Student: Which surface of the target does this small binder cover? The target is the UPF0122 protein GX526_02170 from Bacillota: MGQKADYEGKGKIEIFIEINLLYDFYGKLLTNRQSEFIELYYNHDLSLGEIAEQYDISRQGVYDTIKRAENSLRKYEDKLKLIKRFEVKNSKLQQIYDRLTFLEKRIYGNEDFDLTYEINNIKKHISELI

The starting binder is: PPRRRPLSPAERERLTEEVRELVPPGDRSPAFTELLRRLLVAAIAAESDDERDFYAEVLLEAAENGDPSGVSDDFDAISAEFRRRYRRR

Structure prediction before any mutation:
């Protein structure tokens, strides 16, 4: 069972961010009931008791469903790593974009107008891939 | 990054069982549930990043759109599409 101190802004915010990111990528693989409970609990801030009352099931049943959903979401990412690969790709693209911005500023200081145009075209293509 | 080796038969059987729990039927038809499970197995068992990305994307699009097609025909078509797309690269 969780502890009360887990739960004030810090722990709750970190779990909220994690579950929302996982849910954005993998939520469609959950059952409808799992998805509904995740949204009510994390996005609408209903308590386990409030969800249980709304669905006419036990509080333990709600908790078990949410825990199974959370575990499934984490396992999808553990197995597929789509979020990790997405973040790595975007980080590399961002680094390339930043290096082009740095070069653009050096060229602008030397007033080479044609190179600035070409660098901007490259940045556009990179931005379309992000 | 190196290609991953193929799964042994025992490893694939264990993965198949694990995937059954990861993708429960829910409100889905048995045929569609099995398609999603086969796609997830294919993505996890993929031997390259291109193969993993292909099957994972197909899996997530199918789950989002809901496709009640037959399992064997749908998966075989998907697998053939992968081979067409990546054989020439």
């Amino acid at each position: 069972m969780g502890q009360k101190a887990d739960y004030e802004g810090k722990g709750k915010i970190e779990i909220f961010i994690e579950i929302n990111l996982l849910y954005d990528f993998y939520g469609k693989l959950l059952t409808n009931r799992q998805s509904e409970f995740i949204e009510l609990y994390y996005n609408h801030d209903l308590s386990l008791g409030e969800i249980a009352e709304q669905y006419d099931i036990s509080r333990q049943g709600v908790y078990d469903t949410i825990k199974r959903a959370e575990n499934s979401l984490r396992k999808y990412e553990d197995k597929l790593k789509l979020i990790k690969r997405f973040e790595v790709k975007n980080s590399k693209l961002q680094q390339i974009y930043d290096r082009l911005t740095f070069l653009e500023k050096r060229i602008y200081g030397n007033e080479d107008f044609d190179l600035t145009y070409e660098i901007n075209n490259i940045k556009k293509h990179i931005s379309e891939l992000i | 990054p190196p290609r991953r080796r193929p799964l042994s038969p025992a490893e694939r059987e264990r993965l198949t069982e694990e995937v059954r729990e990861l993708v429960p039927p829910g409100d889905r038809s048995p045929a569609f549930t099995e398609l999603l499970r086969r796609l997830l197995v294919a993505a996890i068992a993929a031997e390259s990043d291109d193969e993993r990305d292909f099957y994972a994307e197909v899996l997530l699009e199918a789950a989002e759109n809901g496709d009640p097609s037959g399992v064997s025909d749908d998966f075989d078509a998907i697998s053939a599409e992968f081979r067409r797309r990546y054989r020439r690269r």

Tutor: It covers two mostly helical stretches, around target Lys28 to Asn32 and Lys75 to Arg85, where leucines lie among basic side chains. All structures and binding changes here are computed, with no measurement to confirm them.

Student: What happens if the binder takes Leu22 to Val, Ile44 to Leu, Asp53 to Glu and Leu59 to Val?

Tutor: It scores far below the parent sequence, our best design so far. No reliable pose emerges, so the new contacts are unknown. Leu22 normally rests against target Lys75 and Tyr76, and Leu59 against target Leu29; shorter valines may not reach.

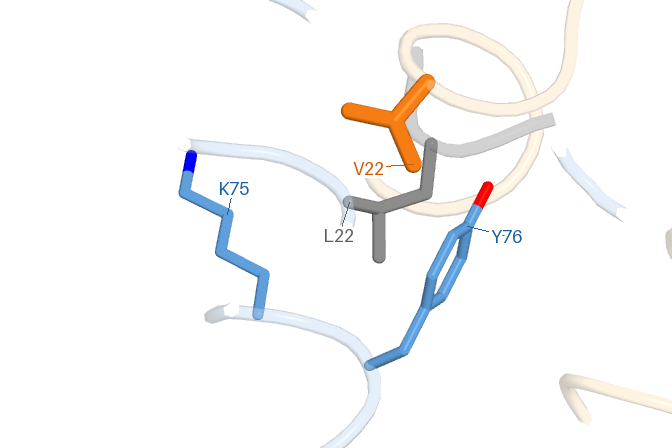
Leu22 to Val beside target Lys75 and Tyr76, with the old side chain gray, the new orange and target residues blue. Dashes in these pictures mark polar contacts in a single prediction; only those that persist from model to model count as bonds in the text.

Student: What about Pro24 to Arg, Arg52 to Trp and Glu64 to Ala?

Tutor: Binding is predicted to be much weaker, with no dependable pose. Binder Pro24 and Arg52 only graze the target, while Glu64 lies against target Lys28. Losing proline might loosen its loop, but the contacts don't settle the cause.

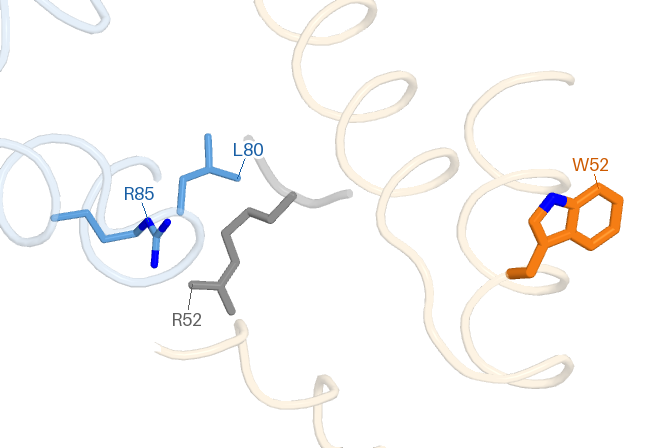
Arg52 to Trp near target Leu80 and Arg85.

Student: And Pro24 to Arg and Arg52 to Trp with Asp53 to Glu?

Tutor: This also scores far lower and cannot be placed confidently. Asp53, in the binder's third helix, forms a salt bridge with target Arg85. Glutamate keeps the charge but lengthens the reach; either mutation shared with the previous variant could equally be responsible.

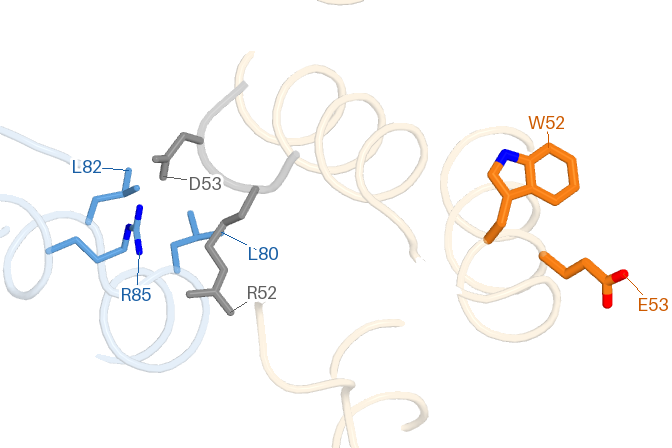
Arg52 to Trp and Asp53 to Glu near target Leu80, Leu82 and Arg85.

Student: How about Val23 to Ile, Leu59 to Phe and Glu64 to Tyr?

Tutor: The variant is predicted to bind worse, though the drop is smaller. Its pose is uncertain; aromatic rings may fit poorly where Leu59 and Glu64 meet target Leu29 and Lys28.

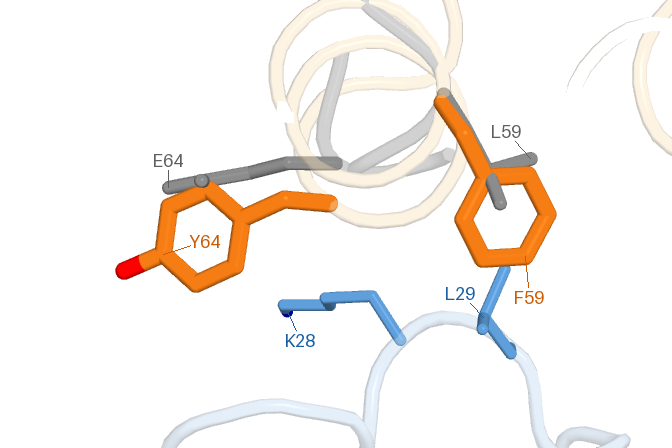
Glu64 to Tyr and Leu59 to Phe beside target Lys28 and Leu29.

Student: Suppose we combine Val23 to Ile, Ile44 to Val, Leu59 to Glu and Leu60 to Gln?

Tutor: That is predicted to be very damaging, leaving no convincing pose. Both binder leucines cover target Leu29, and polar replacements would probably be costly to bury there.

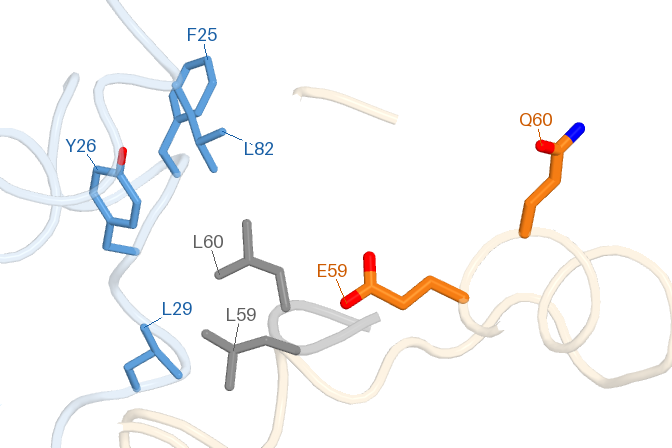
Leu60 to Gln and Leu59 to Glu near target Phe25, Leu29 and Leu82.

Student: What do Glu13 to Ala, Glu17 to Arg and Arg52 to Trp do?

Tutor: They score far above the parent sequence, and this variant takes its place. Arg52 only brushes target Leu80 and Arg85, whereas Trp52 hydrogen-bonds to the Leu80 backbone and packs against target Leu82 and Arg85. Binder Leu60 also takes over from Ala56 in packing against Leu82.

Tryptophan offers a broad ring and a hydrogen-bond donor without placing positive charge beside an arginine. It is the likely contributor, since binder positions 13 and 17 make no steady target contact, but it is not isolated. Both earlier Trp52 variants carry Pro24 to Arg, which now looks suspect.

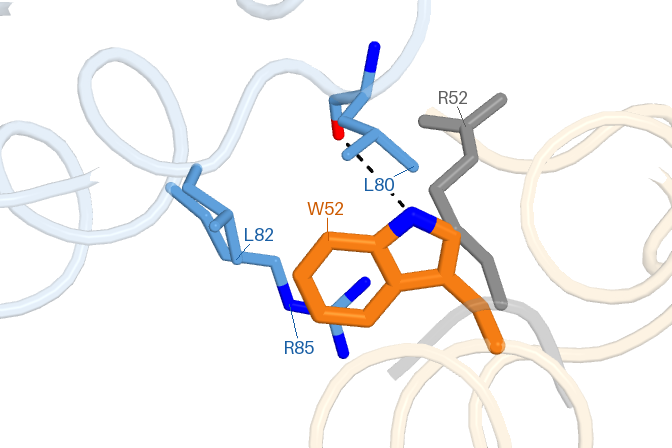
Arg52 to Trp with target Leu80, Leu82 and Arg85.

Student: From that parent sequence, what about Glu18 to Ala, Asp27 to Glu, Leu59 to Ala and Glu64 to Arg?

Tutor: The variant is predicted to bind far more weakly, without a trustworthy pose. Alanine cannot keep Glu18's salt bridge to target Lys79, and Arg64 might repel target Lys28.

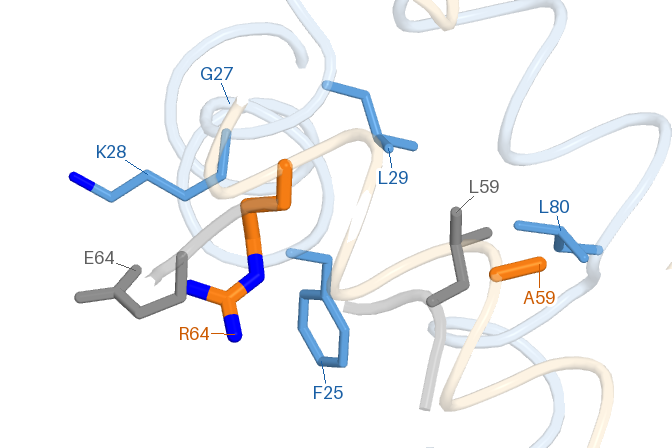
Glu64 to Arg and Leu59 to Ala near target Lys28 and Leu29.

Student: And Leu22 to Phe, Arg28 to Tyr, Ala56 to Glu and Glu64 to Asp?

Tutor: These score far lower, and the binder's placement is unclear. Phenylalanine may crowd Leu22's spot against target Lys75 and Tyr76, while Glu56 would bring a charge toward nonpolar target Leu82.

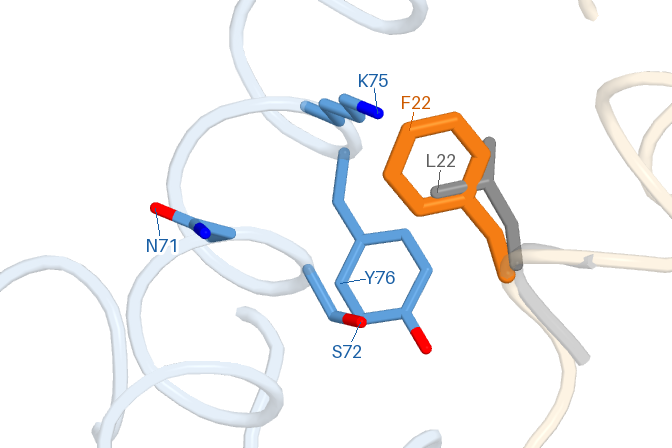
Leu22 to Phe beside target Lys75 and Tyr76.

Student: What if we use Asp27 to Asn, Leu40 to Ile, Ala56 to Lys and Leu59 to Met?

Tutor: The set is predicted to be strongly damaging, with no firm pose. Binder Asp27 hydrogen-bonds to target Asn32, and Leu40, in the second helix, lies against target Leu80. Even similar replacements may upset those fits, though Lys56 near target Leu82 is another suspect.

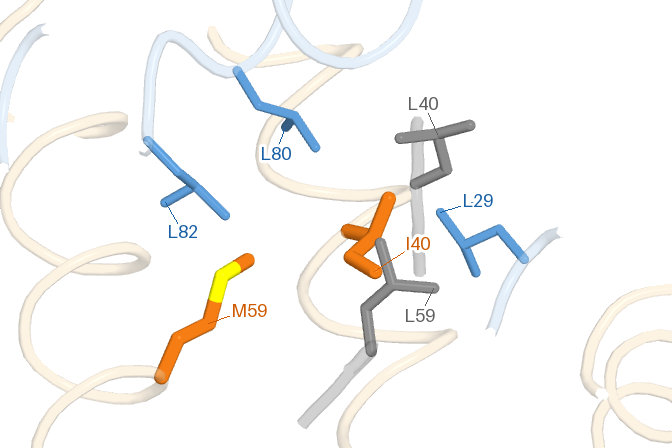
Leu40 to Ile and Leu59 to Met near target Leu29, Leu80 and Leu82.

Student: How do Arg28 to Val, Leu40 to Tyr and Leu59 to Thr fare?

Tutor: Far below the parent sequence, with no credible pose. Binder Arg28 reaches from a loop to hydrogen-bond with the target's Leu30 backbone, which valine's side chain cannot do. Both leucine contacts are altered too.

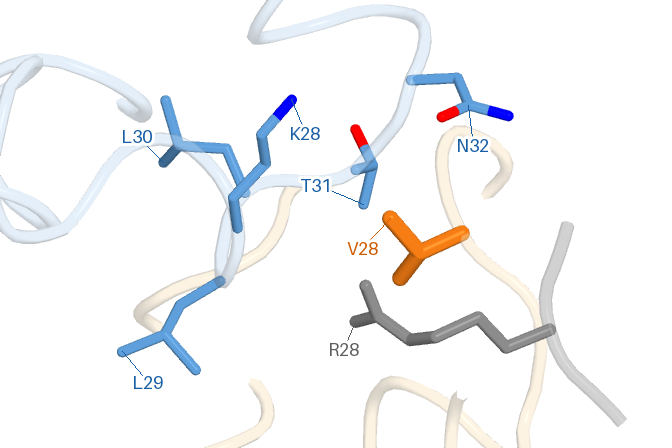
Arg28 to Val beside target Lys28, Leu30 and Asn32.

Student: And Asp49 to Glu, Ala63 to Val and Glu64 to Pro?

Tutor: The variant is predicted to bind much worse, its pose unresolved. Asp49 pairs with target Arg85, while binder positions 63 and 64 touch target Lys28. Proline could distort the helix there.

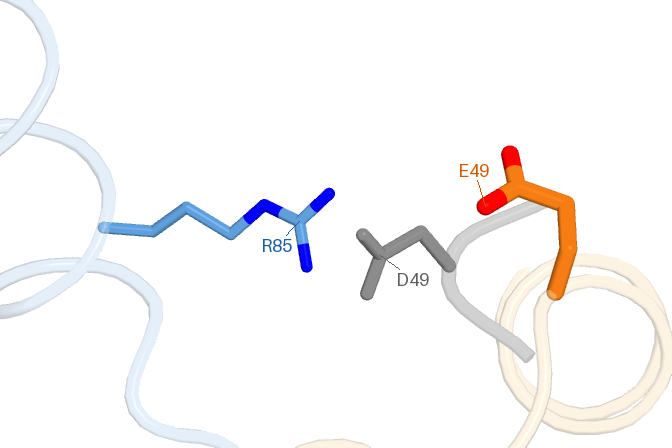
Asp49 to Glu beside target Arg85.

Student: What about Glu18 to Leu, Ile44 to Phe, Asp49 to Ser and Leu59 to Phe?

Tutor: They score far lower and yield no reliable pose. The acids facing target Lys79 and Arg85 at positions 18 and 49 disappear, and phenylalanine may be too bulky where Ile44 meets Lys79.

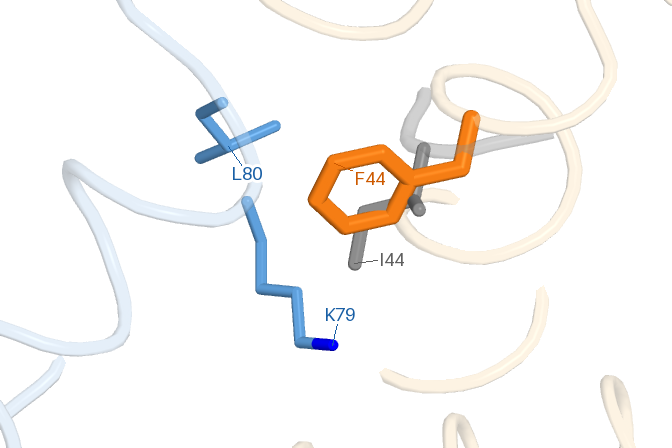
Ile44 to Phe near target Lys79 and Leu80.

Student: Suppose we take Leu22 to Trp, Pro24 to Leu, Ile44 to Asp and Trp52 to Ala?

Tutor: Predicted binding is far weaker, with the pose in doubt. Alanine removes the ring lying against target Leu82 and Arg85, though the accompanying mutations prevent us from blaming that alone.

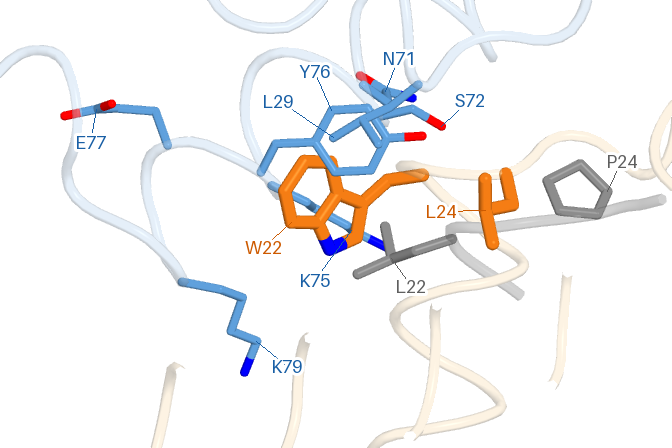
Leu22 to Trp and Pro24 to Leu near target Leu29, Lys75 and Tyr76.

Student: How about Ala43 to Glu, Leu59 to Ile and Glu64 to Tyr?

Tutor: This scores far below the parent sequence and lacks a dependable pose. Ala43 skims target Leu80, an unpromising neighbor for a charge, and isoleucine branches differently from the leucine fitted against target Leu29.

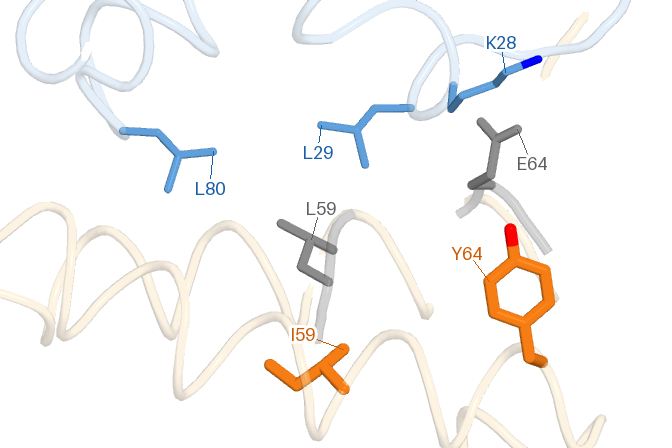
Glu64 to Tyr and Leu59 to Ile near target Lys28 and Leu29.

Student: And Arg28 to Gln, Ala43 to Gly, Ile44 to Phe and Leu59 to Ala?

Tutor: These are predicted to be very damaging, leaving the placement uncertain. Glycine may destabilize the binder's second helix near target Lys79 and Leu80, and Ala59 offers little to cover target Leu29.

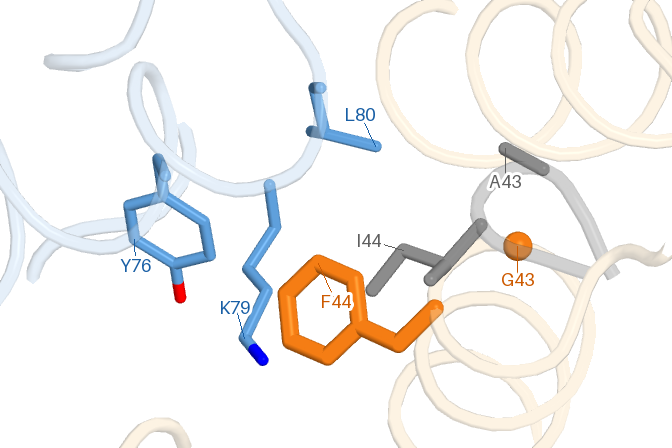
Ile44 to Phe and Ala43 to Gly near target Tyr76, Lys79 and Leu80.

Student: What follows from Glu18 to Trp, Asp53 to Trp and Ala63 to Glu?

Tutor: A far lower score and no convincing pose. The tryptophans cannot keep the salt bridges to target Lys79 and Arg85, and glutamate may not fit where little Ala63 meets target Lys28.

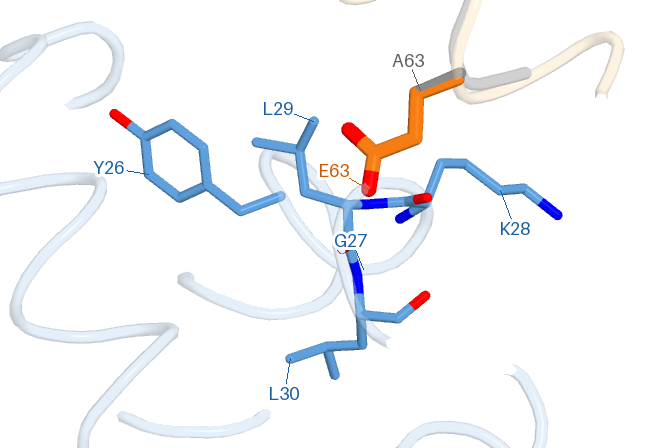
Ala63 to Glu near target Lys28 and Leu29.

Student: And Leu22 to Pro, Asp27 to Tyr and Ile44 to Lys?

Tutor: The variant is predicted to bind much more weakly, with no settled pose. Proline could disrupt the first helix where Leu22's backbone hydrogen-bonds to target Tyr76, and Lys44 would face the like-charged target Lys79.

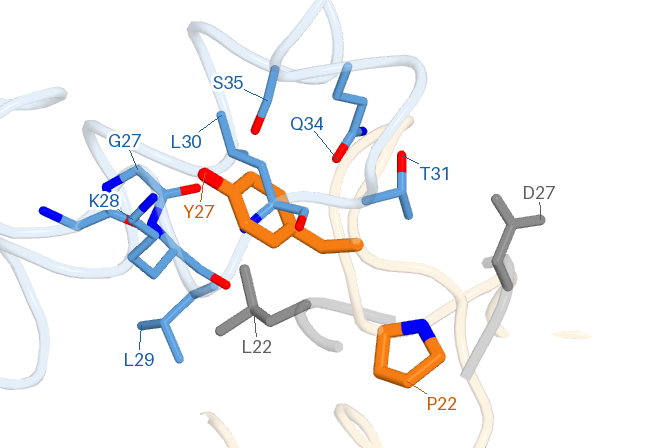
Leu22 to Pro and Asp27 to Tyr near target Lys28, Leu29 and Thr31.

Student: What about Val23 to Ile, Phe32 to Gln, Ala56 to Ser and Glu64 to Ala?

Tutor: This is predicted to bind more tightly and becomes the parent sequence. Ser56 packs against target Leu82, which Ala56 only grazes, and Ala64 keeps the contact with target Lys28, so an acid seems unnecessary there. Binder positions 23 and 32 make no steady target contact.

Elsewhere, binder Asp27 gains packing with target Asn32, and Trp52 with target Lys81. Binder Arg28 loses its bond to target Leu30, Asp49 its salt bridge, and Leu60 its contact with Leu82. No single mutation can be credited.

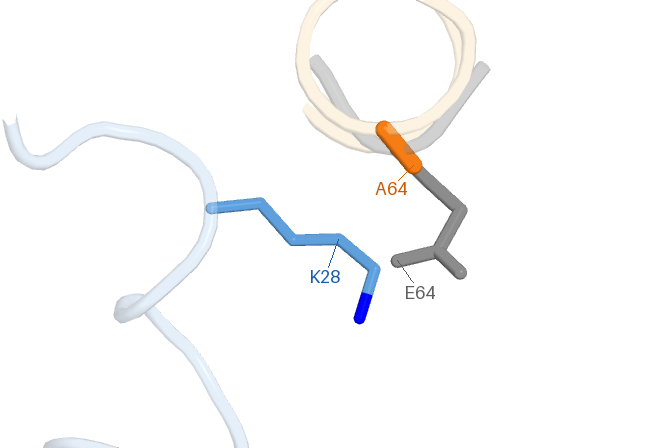
Glu64 to Ala beside target Lys28.

Student: Which design is best overall?

Tutor: That last variant, which also carries Glu13 to Ala, Glu17 to Arg and Arg52 to Trp. It scores far above the start, with a confidently predicted interface: PPRRRPLSPAERARLTREVRELIPPGDRSPAQTELLRRLLVAAIAAESDDEWDFYSEVLLEAAANGDPSGVSDDFDAISAEFRRRYRRR

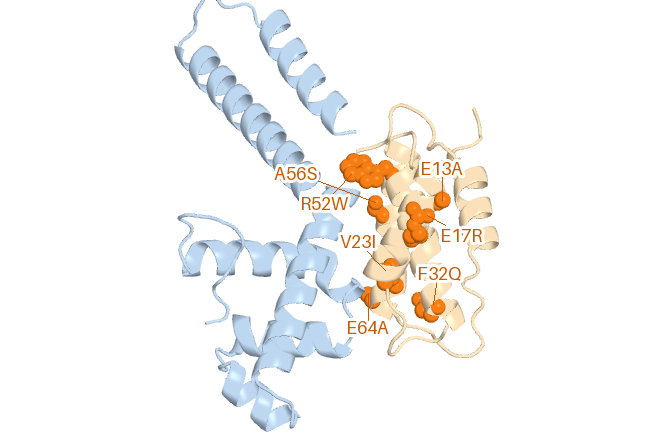
The final complex, with the target pale blue, the binder pale orange and side chains differing from the start as orange spheres.

Student: So what does this target want from a binder?

Tutor: The predictions favor tryptophan at binder position 52, against target Leu80 to Leu82 and Arg85. They favor aliphatic packing: binder Leu22 on target Lys75 and Tyr76, Leu40 on Leu80, Ile44 on Lys79, and Leu59 and Leu60 on Leu29. Binder Glu18 and Asp53 supply acids for target Lys79 and Arg85, while loop residues Asp27 and Arg28 hydrogen-bond to target Asn32 and the Lys28 backbone. Small side chains suit binder positions 56, 63 and 64.

The predictions disfavor charges facing the target's leucines, prolines within helices, and replacing binder Leu22, Pro24, Ile44 or Leu59. Every variant altering those positions scores lower, though always with other mutations present.